The target was a type II toxin-antitoxin system YafO family toxin from Proteus.

Target sequence: MTQISIHPDIEYKTIANEYAHLLKLWKEDNILSNYLGSNGRWENNAKLCQSLISKIHIRMPLEPGWNKKIPQIQRKSNHYLVCCQHWLYPNRYQIIAIMSPNAHEIAKTSFLAVLEKRAEEFQNNF

Starting minibinder sequence: GLSLDEYFELFFYFLKKGFPHFLSSDPDVARAQGRELFDEFYRRNGEPYLEQVVVAAAAVAADDNNDQNQ

A model of the two together, with the target as the first chain:
Amino acid sequence: MTQISIHPDIEYKTIANEYAHLLKLWKEDNILSNYLGSNGRWENNAKLCQSLISKIHIRMPLEPGWNKKIPQIQRKSNHYLVCCQHWLYPNRYQIIAIMSPNAHEIAKTSFLAVLEKRAEEFQNNF
Amino acid sequence: GLSLDEYFELFFYFLKKGFPHFLSSDPDVARAQGRELFDEFYRRNGEPYLEQVVVAAAAVAADDNNDQNQ
Repeated sequence: MTQISIHPDIEYKTIANEYAHLLKLWKEDNILSNYLGSNGRWENNAKLCQSLISKIHIRMPLEPGWNKKIPQIQRKSNHYLVCCQHWLYPNRYQIIAIMSPNAHEIAKTSFLAVLEKRAEEFQNNF
Repeated sequence: GLSLDEYFELFFYFLKKGFPHFLSSDPDVARAQGRELFDEFYRRNGEPYLEQVVVAAAAVAADDNNDQNQ
């Protein structure tokens, strides 16, 4: 059974629960929302990749969801739902950040250290 | 131009349309949730966000409801 938690210092706290719900439907039931897009690893950042951190492109409120005909891998946006899979319990995930707006620019800043710290906190919680 | 309250009403209208499951069934609580979210979006995005609200509203109003044809 898939378990999704949300980091206590999450950005956009009021909508984080909806993304957690959508992520659970996708991971557990293979039901992909029109608001979830491409799921990428951090291939160019070994520390994030080793921490099992991934970024999921998302649509934000006031944006239309992707057309259902668009394959997930092609659904790109400048807003990321950042999640971390637990290293010991592969059915446990945590949403550790919502990077919006300008996620590509935020990803070039010291905010990546925040992601590493939040992921470490999650990975150490058994 | 629109006031912040008018931008909020437009935002909240479309929030209910796009993300109805996240809002409380109690109308007063739902409106409070919407205001909290709108304030955070404005804080993080600044003045350009208000323009995005108008553009998004126009896009949603023009959108064909193809989901209704499933």

All structures and binding effects described here were computed, not measured.

The first variant carried E40M in the second helix of the binder. The starting design, which served as the initial template, could not be placed reliably on the target, so E40 had no assignable partners. The variant was a poorer predicted binder and was set aside. Its placement was also uncertain, leaving no contacts to explain the difference.

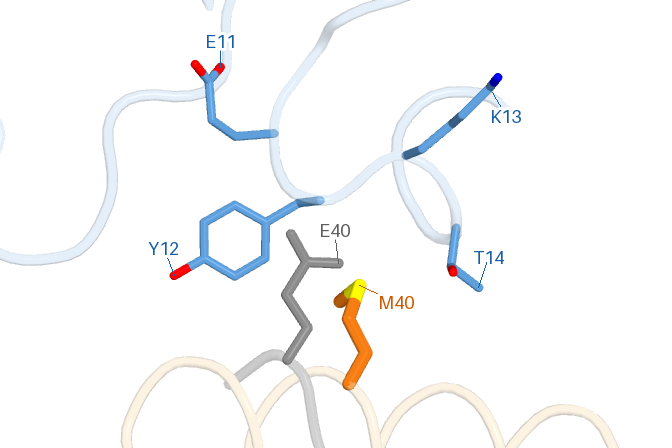
Binder substitution E40M, with the old side chain in gray, the new one in orange and target E11, Y12, K13 and T14 in blue. The close-ups each come from a single predicted structure, whose polar contacts are dashed; the text counts only contacts that most of the models share.

F22A shortened a residue in the loop after the binder's first helix, where the phenylalanine's contacts were likewise undefined. Predicted affinity increased, and this variant became the template. The binder now adopted a definite position, with A22 against target T14 and its backbone hydrogen-bonded to target E18. Removing the ring probably let the loop approach the target helix.

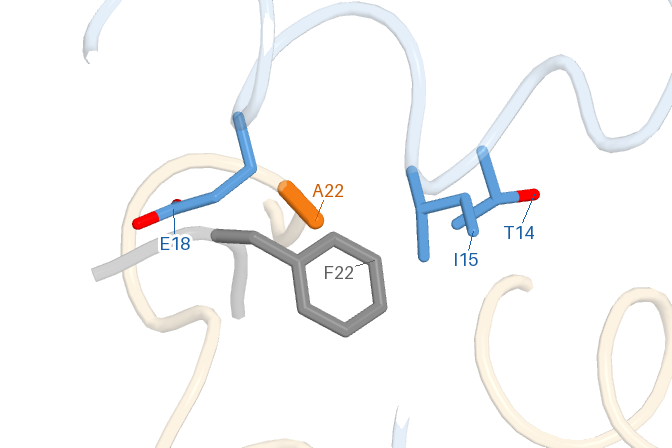
F22A beside target T14, I15 and E18.

A22K replaced that alanine, which lay against target T14 and E18, with a long, charged residue. The substitution was predicted to be highly damaging. The binding mode became uncertain again, as it had been with phenylalanine, suggesting that the site had room for only a small side chain.

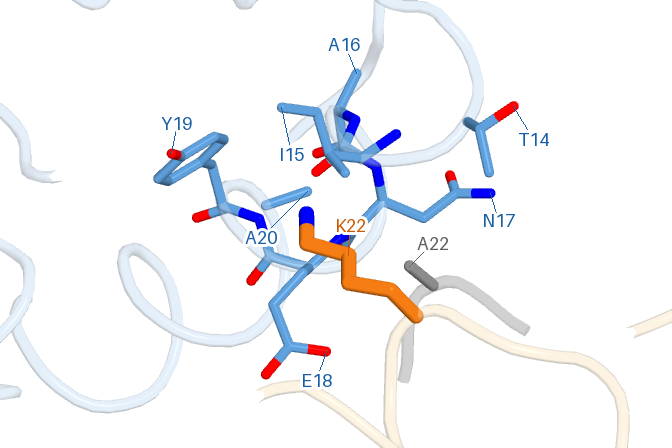
A22K, superimposed on the template's pose, with target residues T14 through A20.

In the same loop, H21G removed a histidine that touched target E18 and H21 and hydrogen-bonded to E18 through both backbone and side chain. The change was predicted to be tolerated, but was not retained. G21 only grazed target E18, while binder A22 lost its hydrogen bond to that residue and binder F41 lost contact with target I15. The contacts did not explain why these losses cost so little.

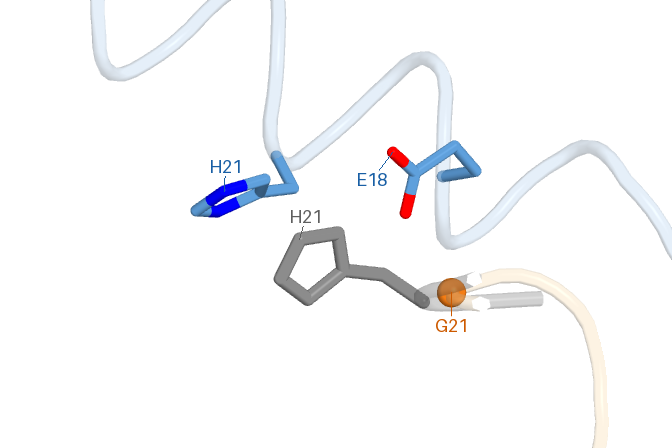
Binder H21G with target E18 and H21.

E40W altered a glutamate that, in the current template, rested on target Y12 and hydrogen-bonded to its backbone. Predicted affinity fell sharply, and the variant had no dependable placement. An indole cannot accept a backbone hydrogen bond as a carboxylate does, and its bulk may have compounded the loss.

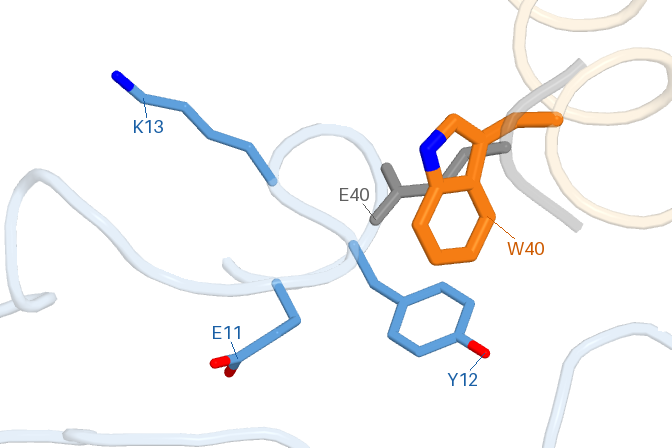
E40W near target E11, Y12 and K13.

In the binder's third helix, A56V enlarged an alanine that just reached target L62. Predicted affinity was essentially unchanged, and the template kept alanine. Valine met L62 more fully, but the added nonpolar contact apparently contributed little.

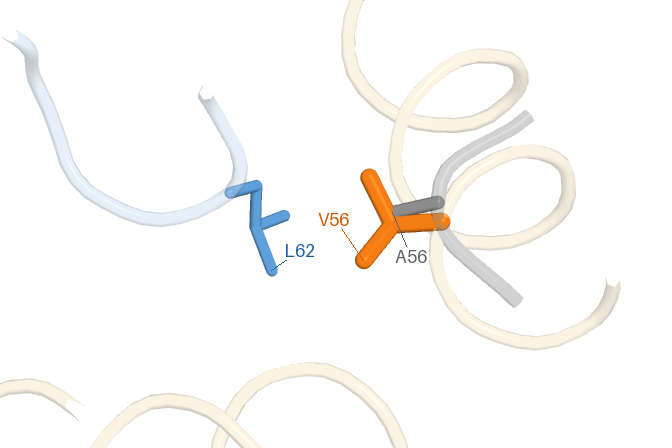
A56V next to target L62.

F19H changed a loop phenylalanine that nestled among target I15, E18, Y19, Y35, M60 and P61. The result was a much poorer predicted binder, for which no reliable complex emerged. A smaller, more polar ring was probably ill suited to this largely hydrophobic pocket.

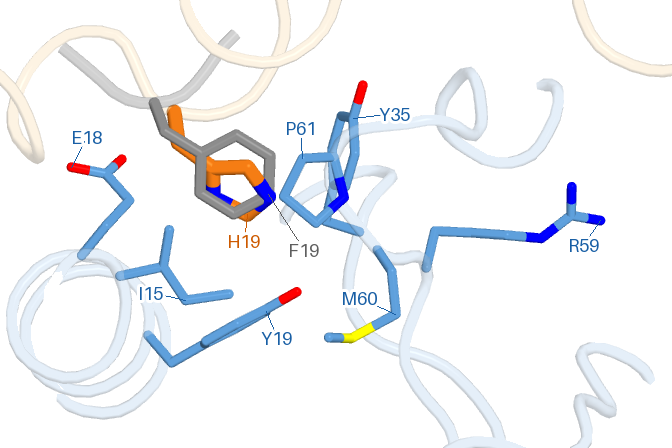
F19H among target I15, E18, Y19, Y35, M60 and P61.

F19S exchanged the same pocket-filling phenylalanine for serine. This was predicted to be very harmful, and the binder's position was again unresolved. A short hydroxyl side chain presumably left the nonpolar surfaces of the pocket uncovered.

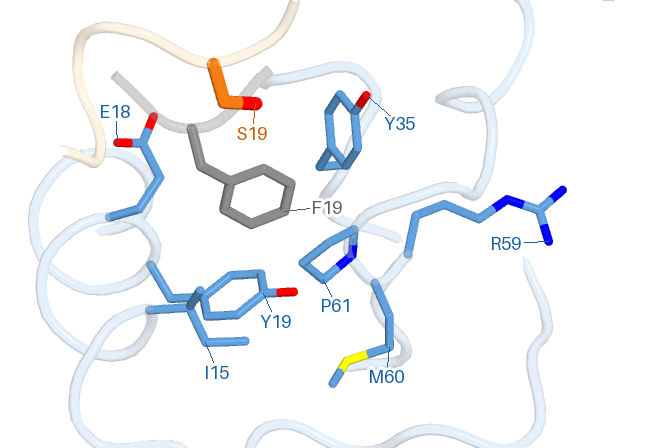
F19S, overlaid on the template's pose, with target I15, Y19, Y35, M60 and P61.

N45Q added a methylene group to a second-helix residue in contact with target P101. Predicted affinity rose, and the substitution joined F22A in the template. Q45 still lay against P101, whereas binder F41 parted from target I15 and binder R44 from target E11. The longer amide may have fitted more comfortably, although the contacts gave no clear reason for the gain.

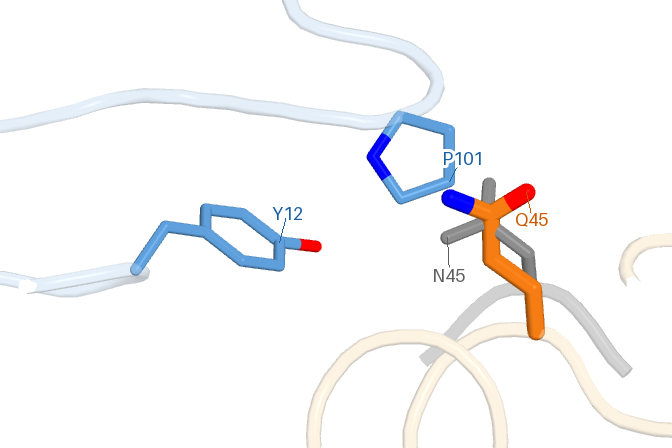
N45Q with target Y12 and P101.

H21N put an amide in place of the binder histidine that leaned on target H21 and hydrogen-bonded to target E18. Predicted affinity decreased. N21 kept the backbone bond and packing with E18 but lost the side-chain bond and the contact with target H21, while binder R44 regained target E11. Those losses were an incomplete explanation, since glycine had given up more on the earlier template without penalty.

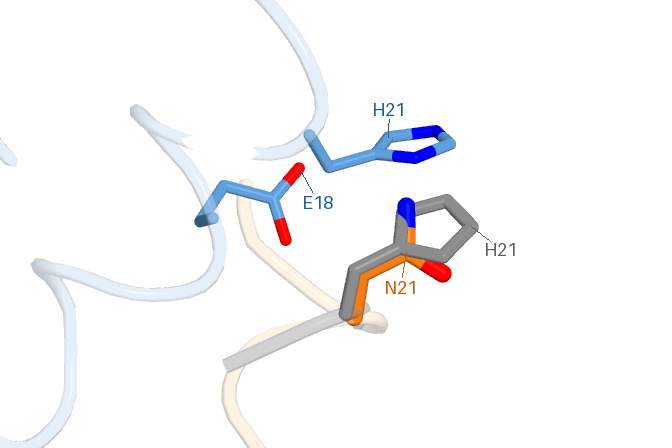
Binder H21N alongside target E18 and H21.

Q52W introduced a large aromatic group where a third-helix glutamine touched target L62. It was predicted to be harmless, though it was not carried forward. W52 reached target E63 as well as L62, and binder L15 met target P61, but binder Y49 lost contact with L62. These gains and losses may have cancelled out.

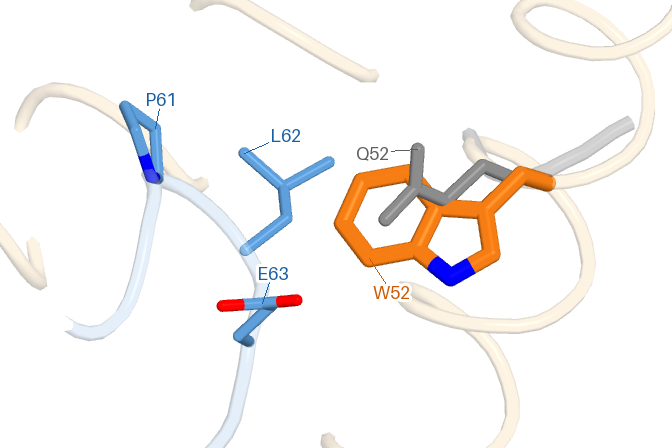
Q52W beside target P61, L62 and E63.

H21Y placed a larger ring at the binder histidine adjoining target E18 and H21. This variant was a poorer predicted binder. Tyrosine preserved the packing against both residues and the backbone hydrogen bond, losing only the side-chain bond to E18. Glycine had lacked that bond too, so the preferences of this position remained unexplained.

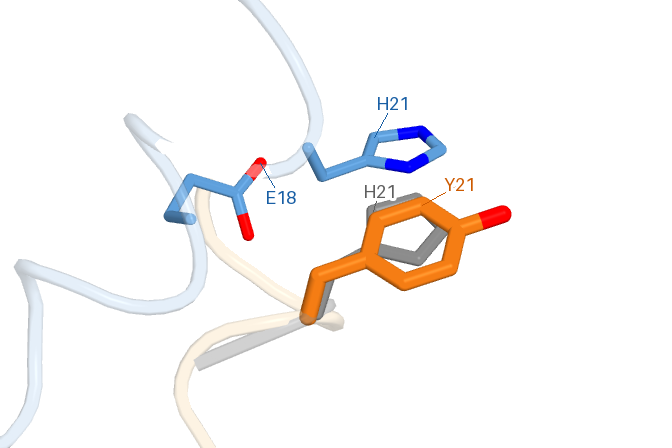
Binder H21Y shown with target E18 and H21.

F19W enlarged the aromatic residue seated among target I15, E18, Y19, Y35, M60 and P61. Predicted affinity fell, though less severely than with histidine or serine. Tryptophan retained all of these partners, but binder F11 and Q52 both lost contact with target L62. The pocket thus appeared to accept a larger hydrophobic ring only at the expense of packing nearby.

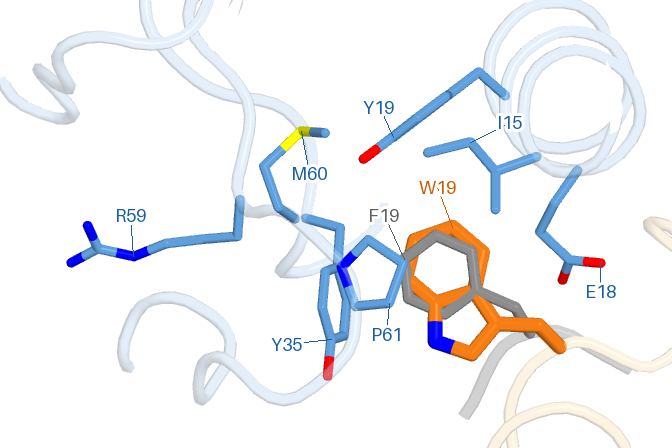
F19W amid target I15, E18, Y19, Y35, M60 and P61.

At the end of the binder's first helix, G18R replaced a glycine that made only glancing contact with target E18. The substitution was predicted to be strongly advantageous and entered the template. R18 lay against target Y35 and hydrogen-bonded to the backbone of target P61, L62 and E63. Binder L15 took over from F41 in touching target P61, and binder R44 met target E11. Arginine probably suited the site because its long side chain could deliver hydrogen-bond donors to the carbonyls of the target loop.

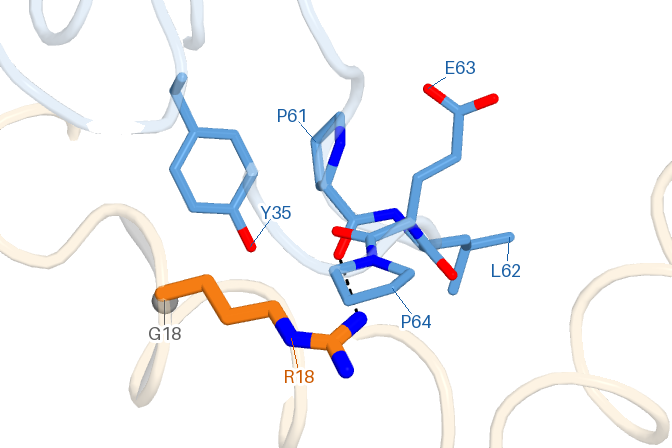
G18R with target Y35, P61, L62, E63 and P64.

R18D reversed the charge of the residue that now bridged target Y35 and the P61–E63 backbone. Predicted affinity decreased relative to the arginine template. D18 merely brushed target E18 and Y35, the hydrogen bonds to the loop disappeared, and target P61 contacted binder F41 instead of L15. Like glycine, aspartate lacked the reach and side-chain donors that this site seemed to reward.

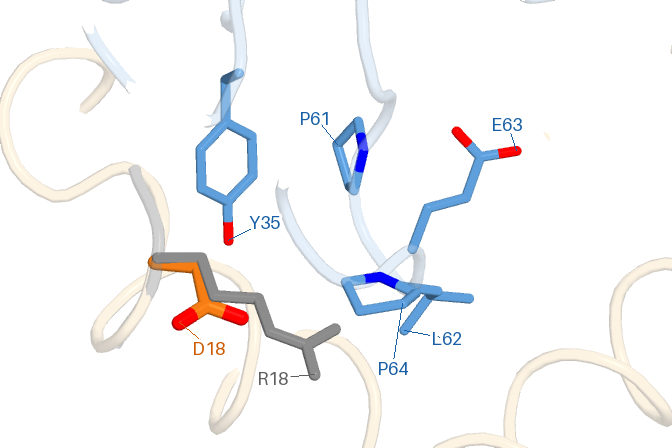
R18D near target Y35 and residues P61 through P64.

E40K placed a positive charge where the binder's glutamate packed against target Y12 and bonded to its backbone. The variant was a far poorer predicted binder. K40 still touched Y12, but the backbone bond was gone. Elsewhere, binder R18 lost its packing against target Y35 and its bond to target P61. A new hydrogen bond from binder R44 to Y12 and contacts from binder F14 and F41 to P61 did not compensate. Taken with methionine and tryptophan, lysine suggested that position 40 needed a good hydrogen-bond acceptor.

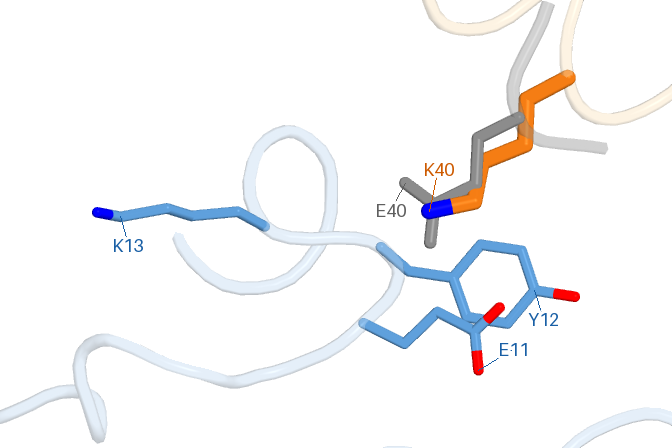
E40K alongside target E11, Y12 and K13.

The highest-ranked design in the series combined F22A, N45Q and G18R. It was a far better predicted binder than the starting design, and its interface was modelled with confidence.

Final minibinder sequence: GLSLDEYFELFFYFLKKRFPHALSSDPDVARAQGRELFDEFYRRQGEPYLEQVVVAAAAVAADDNNDQNQ

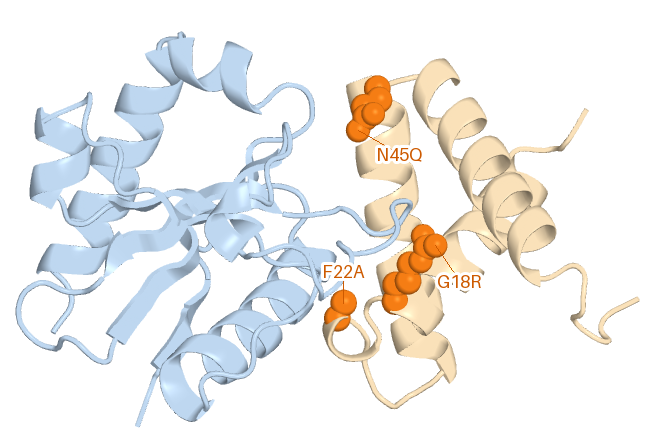
The whole final complex, with the target in pale blue, the binder in pale orange and the side chains from G18R, F22A and N45Q as orange spheres.

Overall, the predictions favored a binder anchored through positions 18, 19 and 40. Phenylalanine at 19 best suited the hydrophobic pocket formed by target I15, Y19, Y35, M60 and P61. Arginine at 18 and glutamate at 40 engaged the backbone of target loops, at P61–E63 and Y12 respectively. A small residue, alanine, was preferred at binder position 22, close to target T14 and E18, and glutamine was preferred to asparagine at 45, against target P101. Around these positions, binder L37, F41 and R44 packed against target Y12, while binder F11, F14, Y49, Q52, V53 and A56 surrounded target L62.

The predictions disfavored smaller polar residues at binder position 19 and, less strongly, tryptophan. They also weighed against long or bulky side chains at 22, glycine or aspartate at 18, and every tested replacement of the carboxylate at 40. At binder position 21, histidine or glycine was acceptable, whereas asparagine and tyrosine lowered predicted affinity. Extra bulk at 52 or 56 brought no predicted benefit, perhaps because target L62 was already well covered.